The starting design is a 63-residue minibinder modelled against NuoE, a subunit of NADH-quinone oxidoreductase from Bacillota. It rests its first and third helices on a mostly helical patch of the target.

Target sequence, possibly one domain of the protein: MGAECNCNCQADSSKKIDELLSQYRGNPNGLIVVLAAIQQDNGYLPKDLMIRVAEELNVPLTDVYGVATFYTAFTLRPRGRNSINLCLGTACYVKGAPEVHDAIEKELKIKAGDTTEDRRFTFDVVRCLGACGIAPVMTVNGEVHPRMTAEKVSEVLSKYE

Starting binder sequence: SPDVDARMYRAIMDLYRAARRGEELDEARIERTARRYANSEELYERMRRELRAGVRKYRALHQ

Modelled complex:
């Protein structure tokens, strides 16, 4: 009857977290179990959910943050489905990488180091990709896009879901 | 298990608070912390590994 509906993986991620929070309400010993479930469902620990965990388990938010930053299973930033790496090493910089950097931030409405709201892209800058002959270099999911310009950003990013 | 998770939580917090006080997180401290909170040799070895990895992660996030 109701128990069979609990096996629907598509519909129950927030319900699973709600059930764990209820199970461990007021019990700090559930901290890692609950955070691990949040990590599995979200791919990271959202700040609003860490606050909720602190409130429901009656642990200081600083304890939650301490566990999140120390325990290797947890990450504090969302990761996008596609990972953009733009080289800002010296050779790329002088050949126009800053203009590419600005175009990516404008297109995606994020800063370097962030993930788009829809989790489509994570944008990172790196110091050198070792490919100065094709500068400025950008990769998406490891696929190399040589000689990037600000004008090419939309077209290149449109290839990734 | 809940007991293992509680011990891990307390060990992590001990190191995190030491780091916040500016104290060095060297191997001796990692070993003492793991020994303090582990109730078996198996948990001690796992905890020592996890705490060492945690110190590396903490340093990377704060450098």
């Amino acid at each position: 009857m109701g128990a069979e509906c609990n096996c629907n993986c598509q519909a129950d991620s927030s319900k699973k977290i709600d059930e764990l929070l209820s199970q461990y309400r007021g019990n700090p010993n559930g901290l890692i179990v609950v955070l691990a479930a949040i990590q599995q469902d979200n791919g990271y620990l959202p700040k609003d959910l860490m606050i909720r965990v602190a409130e429901e388990l009656n642990v200081p938010l600083t304890d939650v943050y301490g566990v999140a930053t120390f325990y290797t299973a947890f990450t504090l930033r969302p990761r996008g489905r596609n990972s953009i790496n733009l080289c800002l090493g010296t050779a790329c910089y002088v050949k126009g990488a800053p203009e590419v950097h600005d175009a990516i931030e404008k297109e995606l409405k994020i800063k370097a180091g962030d993930t788009t709201e829809d989790r489509r892209f994570t944008f990172d800058v790196v110091r050198c990709l070792g490919a100065c002959g094709i500068a400025p270099v950008m990769t998406v999911n490891g696929e190399v896009h040589p000689r990037m310009t600000a004008e090419k950003v939309s077209e290149v990013l449109s290839k990734y879901e | 298990s809940p007991d293992v998770d509680a011990r891990m939580y307390r060990a992590i917090m001990d190191l995190y608070r030491a780091a916040r006080r500016g104290e060095e997180l060297d191997e001796a401290r990692i070993e003492r912390t793991a020994r303090r909170y582990a109730n078996s040799e198996e948990l001690y070895e796992r905890m020592r590994r996890e705490l060492r990895a945690g110190v590396r992660k903490y340093r990377a996030l704060h450098q």

On binder helix 1, M8, Y9, I12, L15 and Y16 cover a largely nonpolar surface that includes target I32, V67, F70 and Y71, while binder R17 forms a salt bridge with target D63. From helix 3, binder K57 reaches the target's backbone where a helix gives way to a loop. All structures and binding effects described here are computed, not measured.

## Variant 1: K57->W

Binder K57 hydrogen-bonds to the backbone of target A68, Y71 and F74 and lies against T69. Does K57->W send predicted binding up, down, or leave it flat?

Result: Down, by a long way. No reliable bound arrangement emerges. Tryptophan probably cannot replace a slender, charged side chain that donates hydrogen bonds to several backbone carbonyls at once. K57 stays.

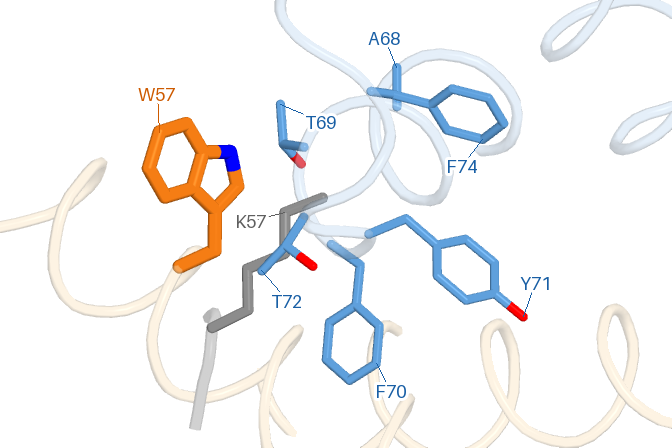
K57->W is shown with target A68, T69, F70, Y71, T72 and F74, with the old side chain gray, the new one orange and target residues blue. Each close-up shows one of several predicted models, with close polar atoms joined by dashes; a bond that most other predictions lack is treated as absent in the text.

## Variant 2: H62->N

Binder H62 sits in a loop and makes no lasting contact with the target. Going by predicted binding, would I be glad or sorry to have ordered H62->N?

Result: Neither, as predicted binding is about the same. Asparagine also finds no steady partner, which likely explains the indifference. The mutation is not kept.

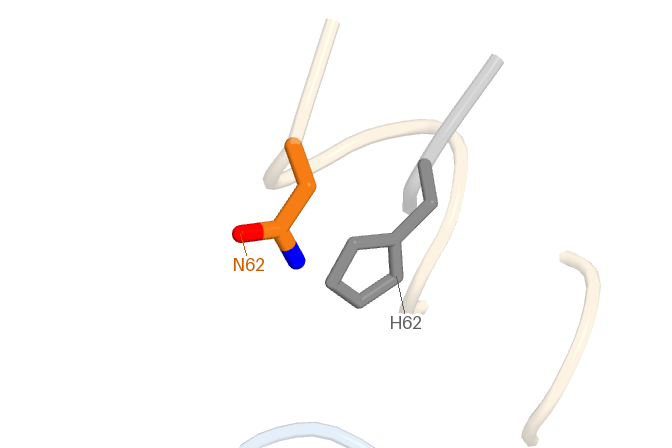
H62->N is shown with no target residue near enough to draw.

## Variant 3: I12->S and A53->L

Binder I12, on helix 1, nestles against target V67, F70 and Y71, while binder A53, on helix 3, only grazes target T72. Is I12->S with A53->L a predicted gain, a loss, or neutral?

Result: A large loss. The binder can no longer be placed with confidence, and the pair is dropped. Small, polar serine may leave the nonpolar patch uncovered, or leucine may crowd the target's loop, but the two effects cannot be separated.

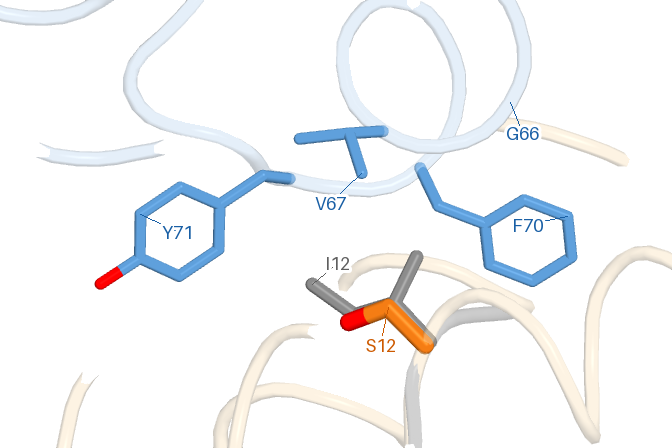
I12->S is laid onto the earlier design's pose beside target G66, V67, F70 and Y71.

## Variant 4: K57->R and L61->Q

On helix 3, binder K57 bonds to the backbone of target A68, Y71 and F74, and both it and binder L61 touch target T69. Where is K57->R with L61->Q predicted to land relative to the best design so far?

Result: Above it, and both mutations are carried forward. R57 hydrogen-bonds to the backbone of target T69, Y71 and F74 and rests against T69 and T72. Binder Q61 adds its own bond to the target T69 backbone. These hydrogen-bond donors plausibly suit the exposed carbonyls, though neither mutation can take the credit alone.

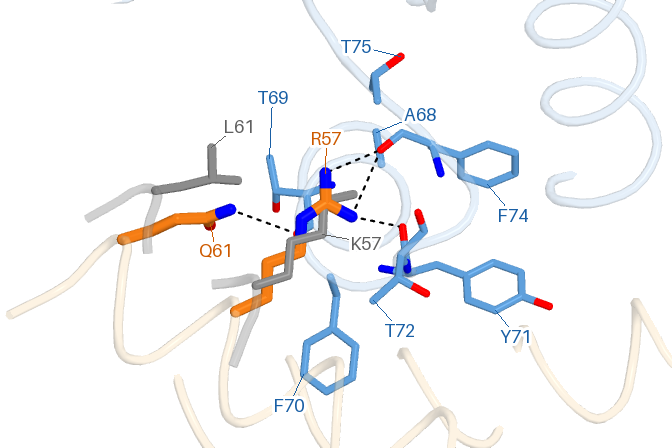
K57->R and L61->Q are shown with target A68 through T72, F74 and T75.

## Variant 5: D5->A

Binder D5, early in helix 1, lies against target I32 and V33. Could you tell me what D5->A does to predicted affinity?

Result: Predicted affinity improves, and A5 joins the best design so far. Alanine touches only target I32, and a hydrogen bond from binder E50 to target T72 disappears. The benefit may come from removing a charge beside nonpolar side chains, where it is costly to shield from water.

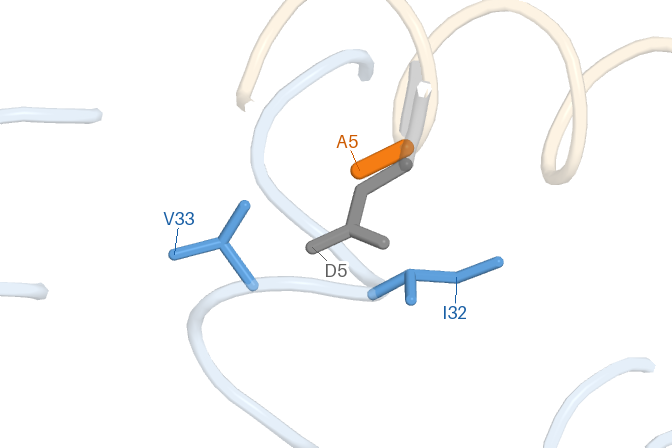
D5->A is shown beside target I32 and V33.

## Variant 6: G54->V

Binder G54, on helix 3, makes only glancing contact with target F70 and T72. Does predicted binding come through G54->V unchanged?

Result: No, it weakens sharply in the prediction, leaving no dependable model of the complex. Glycine probably lets the helix approach the target more closely than branched valine allows, so sparse contacts need not mean spare room. G54 stays.

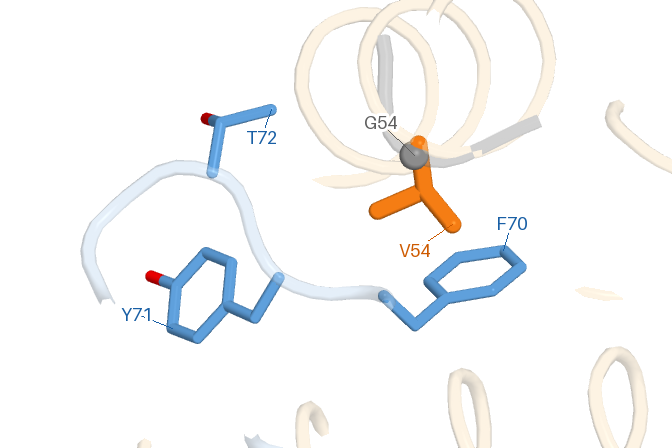
G54->V is laid onto the earlier design's pose near target F70, Y71 and T72.

## Variant 7: Y16->L

Binder Y16, on helix 1, covers target G66 and F70. Up, down, or flat: how does Y16->L affect predicted binding?

Result: Up, and L16 is carried forward. Leucine keeps both contacts and adds target V67. Binder R20 takes over from R17 in the salt bridge to target D63 and bonds to the target T62 backbone. Binder Y9 gains target N29, while binder M13 and L15 lose target V67 and F70, respectively. The smaller side chain may let helix 1 settle into a better fit.

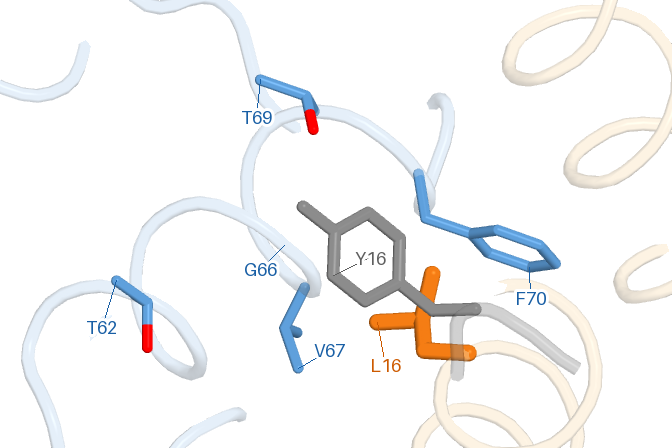
Y16->L is shown with target T62, G66, V67, T69 and F70.

## Variant 8: A5->M and R57->K

Binder A5 touches target I32, and binder R57 bonds to the backbone of target T69, Y71 and F74. Would the predictions make me glad or sorry to have ordered A5->M with R57->K?

Result: Neither, as expected binding hardly moves, and the pair is set aside. M5 reaches target I32, V33 and A36, but K57 keeps only its backbone bond to target T69. Binder R20 and Q61 lose their backbone bonds, while binder E50 gains a bond to target T72. Extra packing may offset the thinner hydrogen bonding.

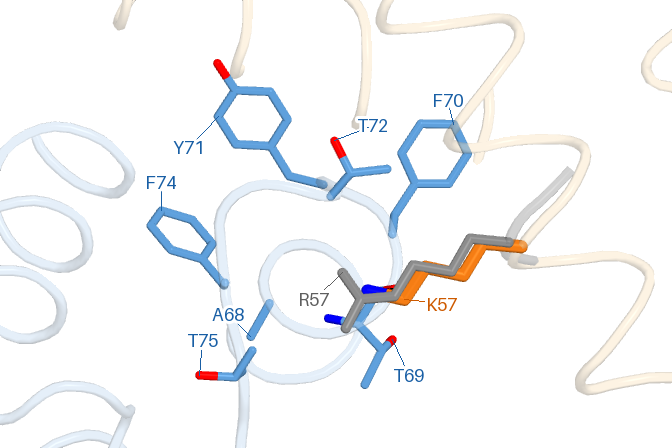
R57->K is shown with target A68 through T72, F74 and T75.

## Variant 9: A6->Y and R57->E

Binder A6, on helix 1, touches target N29, while binder R57 engages the backbone of target T69, Y71 and F74. Would you label A6->Y with R57->E a gain, a loss, or neutral for predicted binding?

Result: A large loss, so neither is kept. Y6 still touches target N29, but E57 merely brushes target T69, and binder R10, R20 and Y58 each lose a contact. Glutamate is the likelier cause, since its carboxylate cannot donate hydrogen bonds to carbonyls, although tyrosine may contribute.

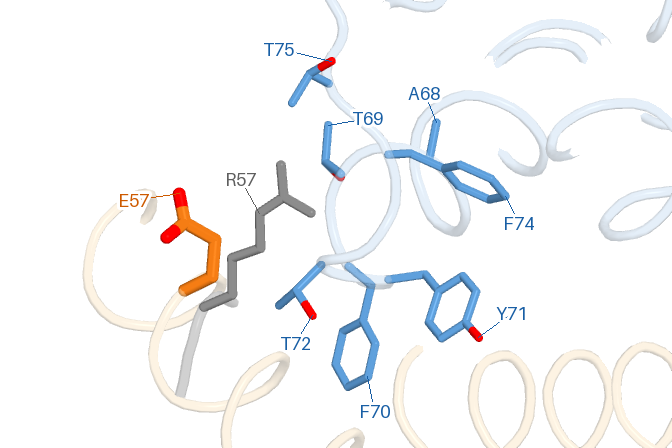
R57->E is shown with target A68 through T72, F74 and T75.

## Variant 10: I12->W

Binder I12 sits among target V67, F70 and Y71. Where does I12->W land in predicted binding, relative to the best design so far?

Result: Far below it, so I12 stays. Tryptophan still meets target V67 and Y71 but loses F70. Binder R10 and Q61 lose hydrogen bonds, and binder L16 parts from target V67. Such scattered losses suggest that the bulky ring disturbs the seating of both helices.

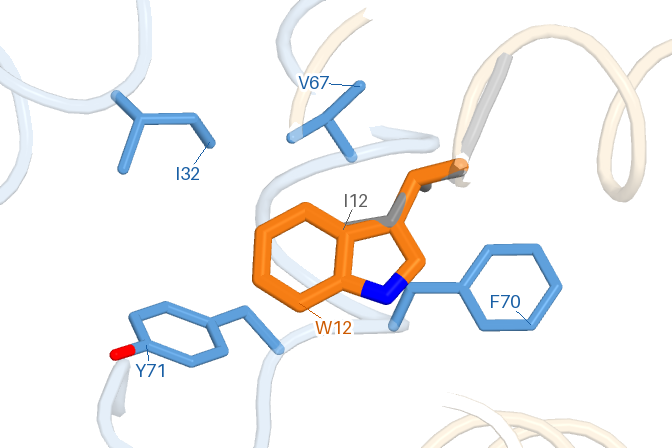
I12->W is shown among target I32, V67, F70 and Y71.

## Variant 11: I12->V and M13->L

Binder I12 contacts target V67, F70 and Y71, and its neighbour M13 lies against target D63. Could you say how I12->V with M13->L affects predicted affinity?

Result: Predicted affinity drops steeply, and the pair is discarded. Both positions keep their partners, so the local contacts do not explain the drop. Farther off, binder E50 loses its packing against target Y71, and binder R57 trades its backbone bond to that residue for simple contact. A subtle shift in fit is possible, from either mutation.

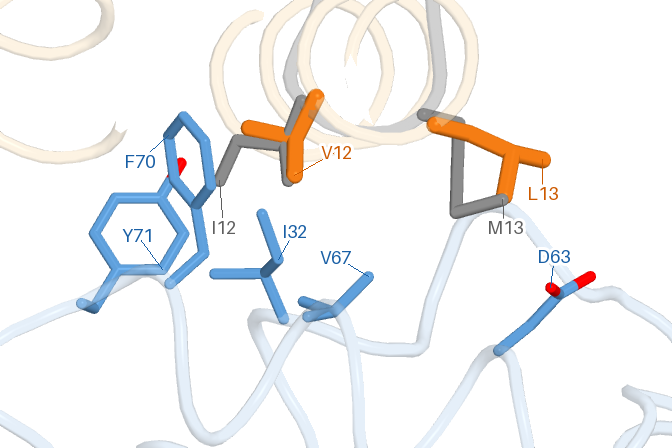
I12->V and M13->L are shown with target I32, D63, V67, F70 and Y71.

## Variant 12: E45->R

Binder E45, on helix 3, has no consistent partner on the target. Does predicted binding come through E45->R unchanged?

Result: Yes, it is predicted to stay about the same. Arginine does not engage the target either, so the charge reversal probably lies too far from the interface to matter. E45 is retained.

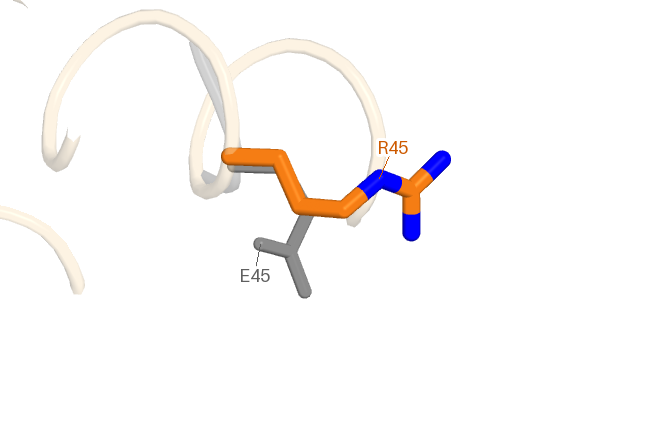
E45->R is shown with no target residue close enough to include.

## Variant 13: R46->M

Binder R46, on helix 3, just skims target Y71. Is predicted binding up, down, or flat with R46->M?

Result: Flat, and the mutation is not adopted. Methionine makes no lasting target contact, while binder E50 gains a hydrogen bond to target T72 without evident benefit. Position 46 appears to be peripheral.

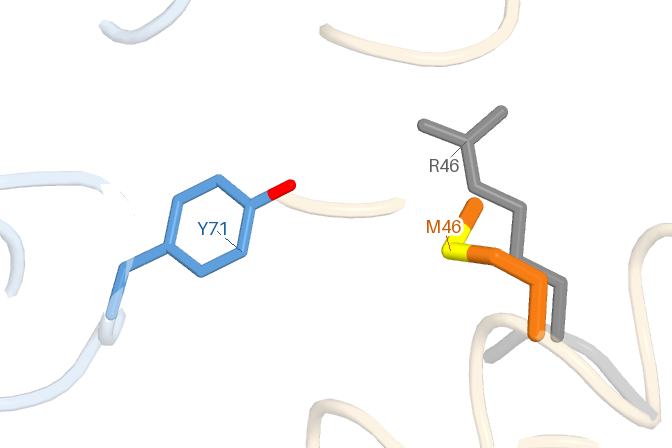
R46->M is shown near target Y71.

## Variant 14: I12->M and E50->M

Binder I12 meets target V67, F70 and Y71, and binder E50, on helix 3, both touches and hydrogen-bonds to target Y71. On predicted binding, would I welcome or regret I12->M with E50->M?

Result: Neither, as computed binding is about level, and the pair is not kept. M12 contacts target I32, F70 and Y71, while binder M8 and Y9 lose target I32. M50 rests against target Y71 without the hydrogen bond. Flexible methionine may fill isoleucine's space adequately, though compensation between the mutations is possible.

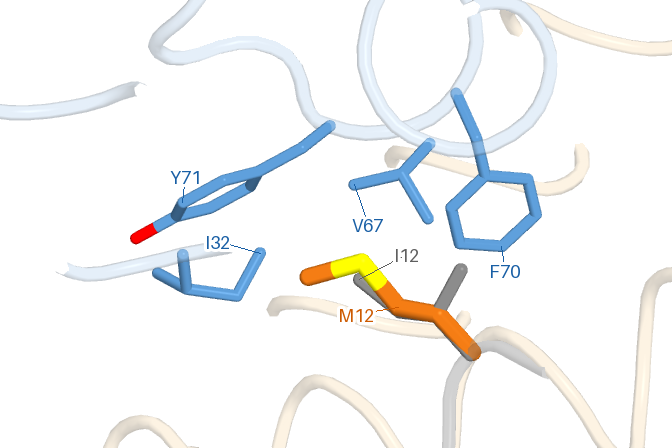
I12->M is shown among target I32, V67, F70 and Y71.

## Variant 15: A5->P and Q61->A

Binder A5 touches target I32, and binder Q61 bonds to the target T69 backbone. Gain, loss, or neutral: what is the binding prediction for A5->P with Q61->A?

Result: Neutral, so A5 and Q61 stay. Proline touches target I32 and V33, and is probably tolerated because it sits near the start of the helix. A61 has no steady contact, suggesting that the glutamine's bond is dispensable or that proline makes up for it.

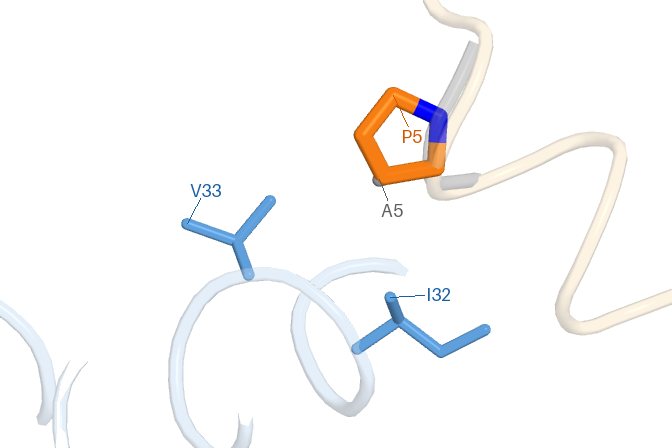
A5->P is shown beside target I32 and V33.

## Variant 16: V4->A

Binder V4, on helix 1, makes no sustained contact with the target. Where is V4->A expected to land relative to the best design so far?

Result: On par, and V4 is retained. Alanine likewise has no steady partner. Binder E50 gains a bond to target T72 and binder R20 loses one to the target T62 backbone, apparently with little net effect.

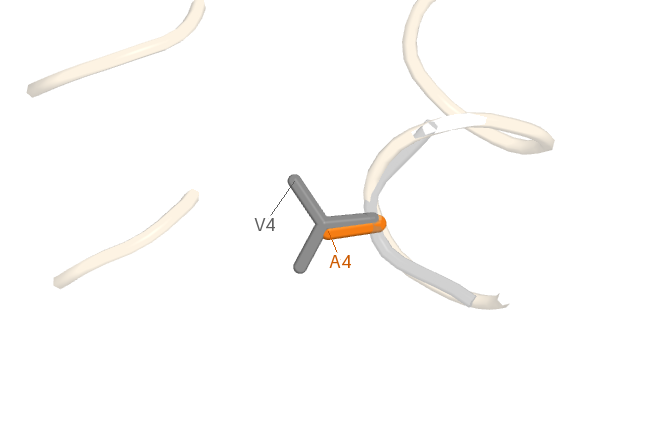
V4->A is shown with no target residue within drawing range.

## Variant 17: L16->Y and R57->K

Binder L16 covers target G66, V67 and F70, and binder R57 bonds to the backbone of target T69, Y71 and F74. Could you tell me what restoring the starting residues, L16->Y and R57->K, does to predicted affinity?

Result: Predicted affinity falls a long way, so L16 and R57 stay. Y16 loses target V67, and binder R20 gives up its bonds to target T62 and D63 as binder R17 resumes the salt bridge. K57 still bonds to the backbone of target A68, T69, Y71 and F74. Variants 7 and 8 point toward tyrosine as the main cause, but this pair does not isolate it.

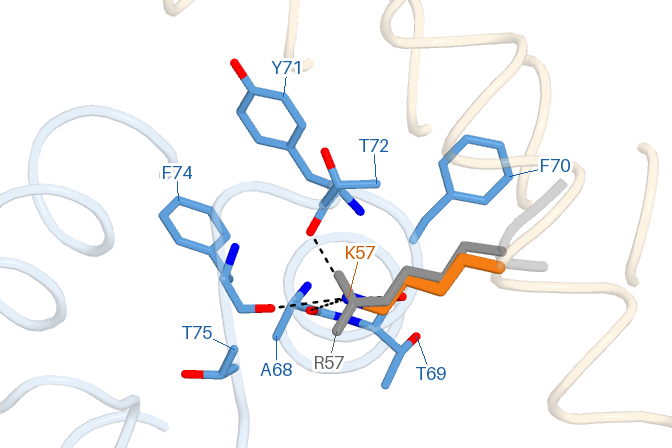
R57->K is shown with target A68 through T72, F74 and T75.

## The overall best design

Variant 7 is the overall best. It carries D5->A, Y16->L, K57->R and L61->Q, has a confidently modelled interface, and is predicted to bind far better than the starting design.

Final binder sequence: SPDVAARMYRAIMDLLRAARRGEELDEARIERTARRYANSEELYERMRRELRAGVRRYRAQHQ

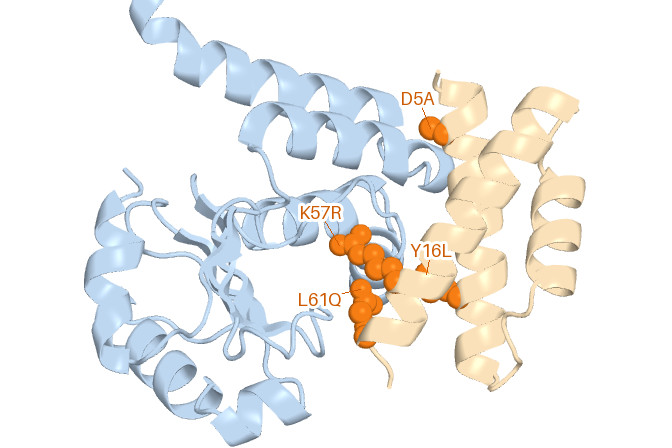
The whole final complex is shown with the target pale blue, the binder pale orange and the side chains that differ from the start as orange spheres.

## What the predictions favor

On binder helix 1, the predictions favor medium-sized nonpolar side chains over target V67, F70 and Y71: isoleucine at 12 and leucine at 16. Methionine at 12 is tolerated alongside E50->M. Binder position 5 does better with alanine than with aspartate beside target I32. Binder M8 and Y9 extend the packing, while R10 and R20 supply polar links to target N29 and D63.

On binder helix 3, they favor a long, positively charged hydrogen-bond donor at 57, facing the backbone of target T69, Y71 and F74. The best design uses arginine there, with glutamine at 61 and glycine at 54. The single mutations at binder positions 4, 45, 46 and 62 make little predicted difference.

The predictions argue against tryptophan at binder position 12 or 57, valine at 54 and tyrosine at 16. Serine or valine at 12 and glutamate at 57 also look risky, although each appears only together with a second mutation.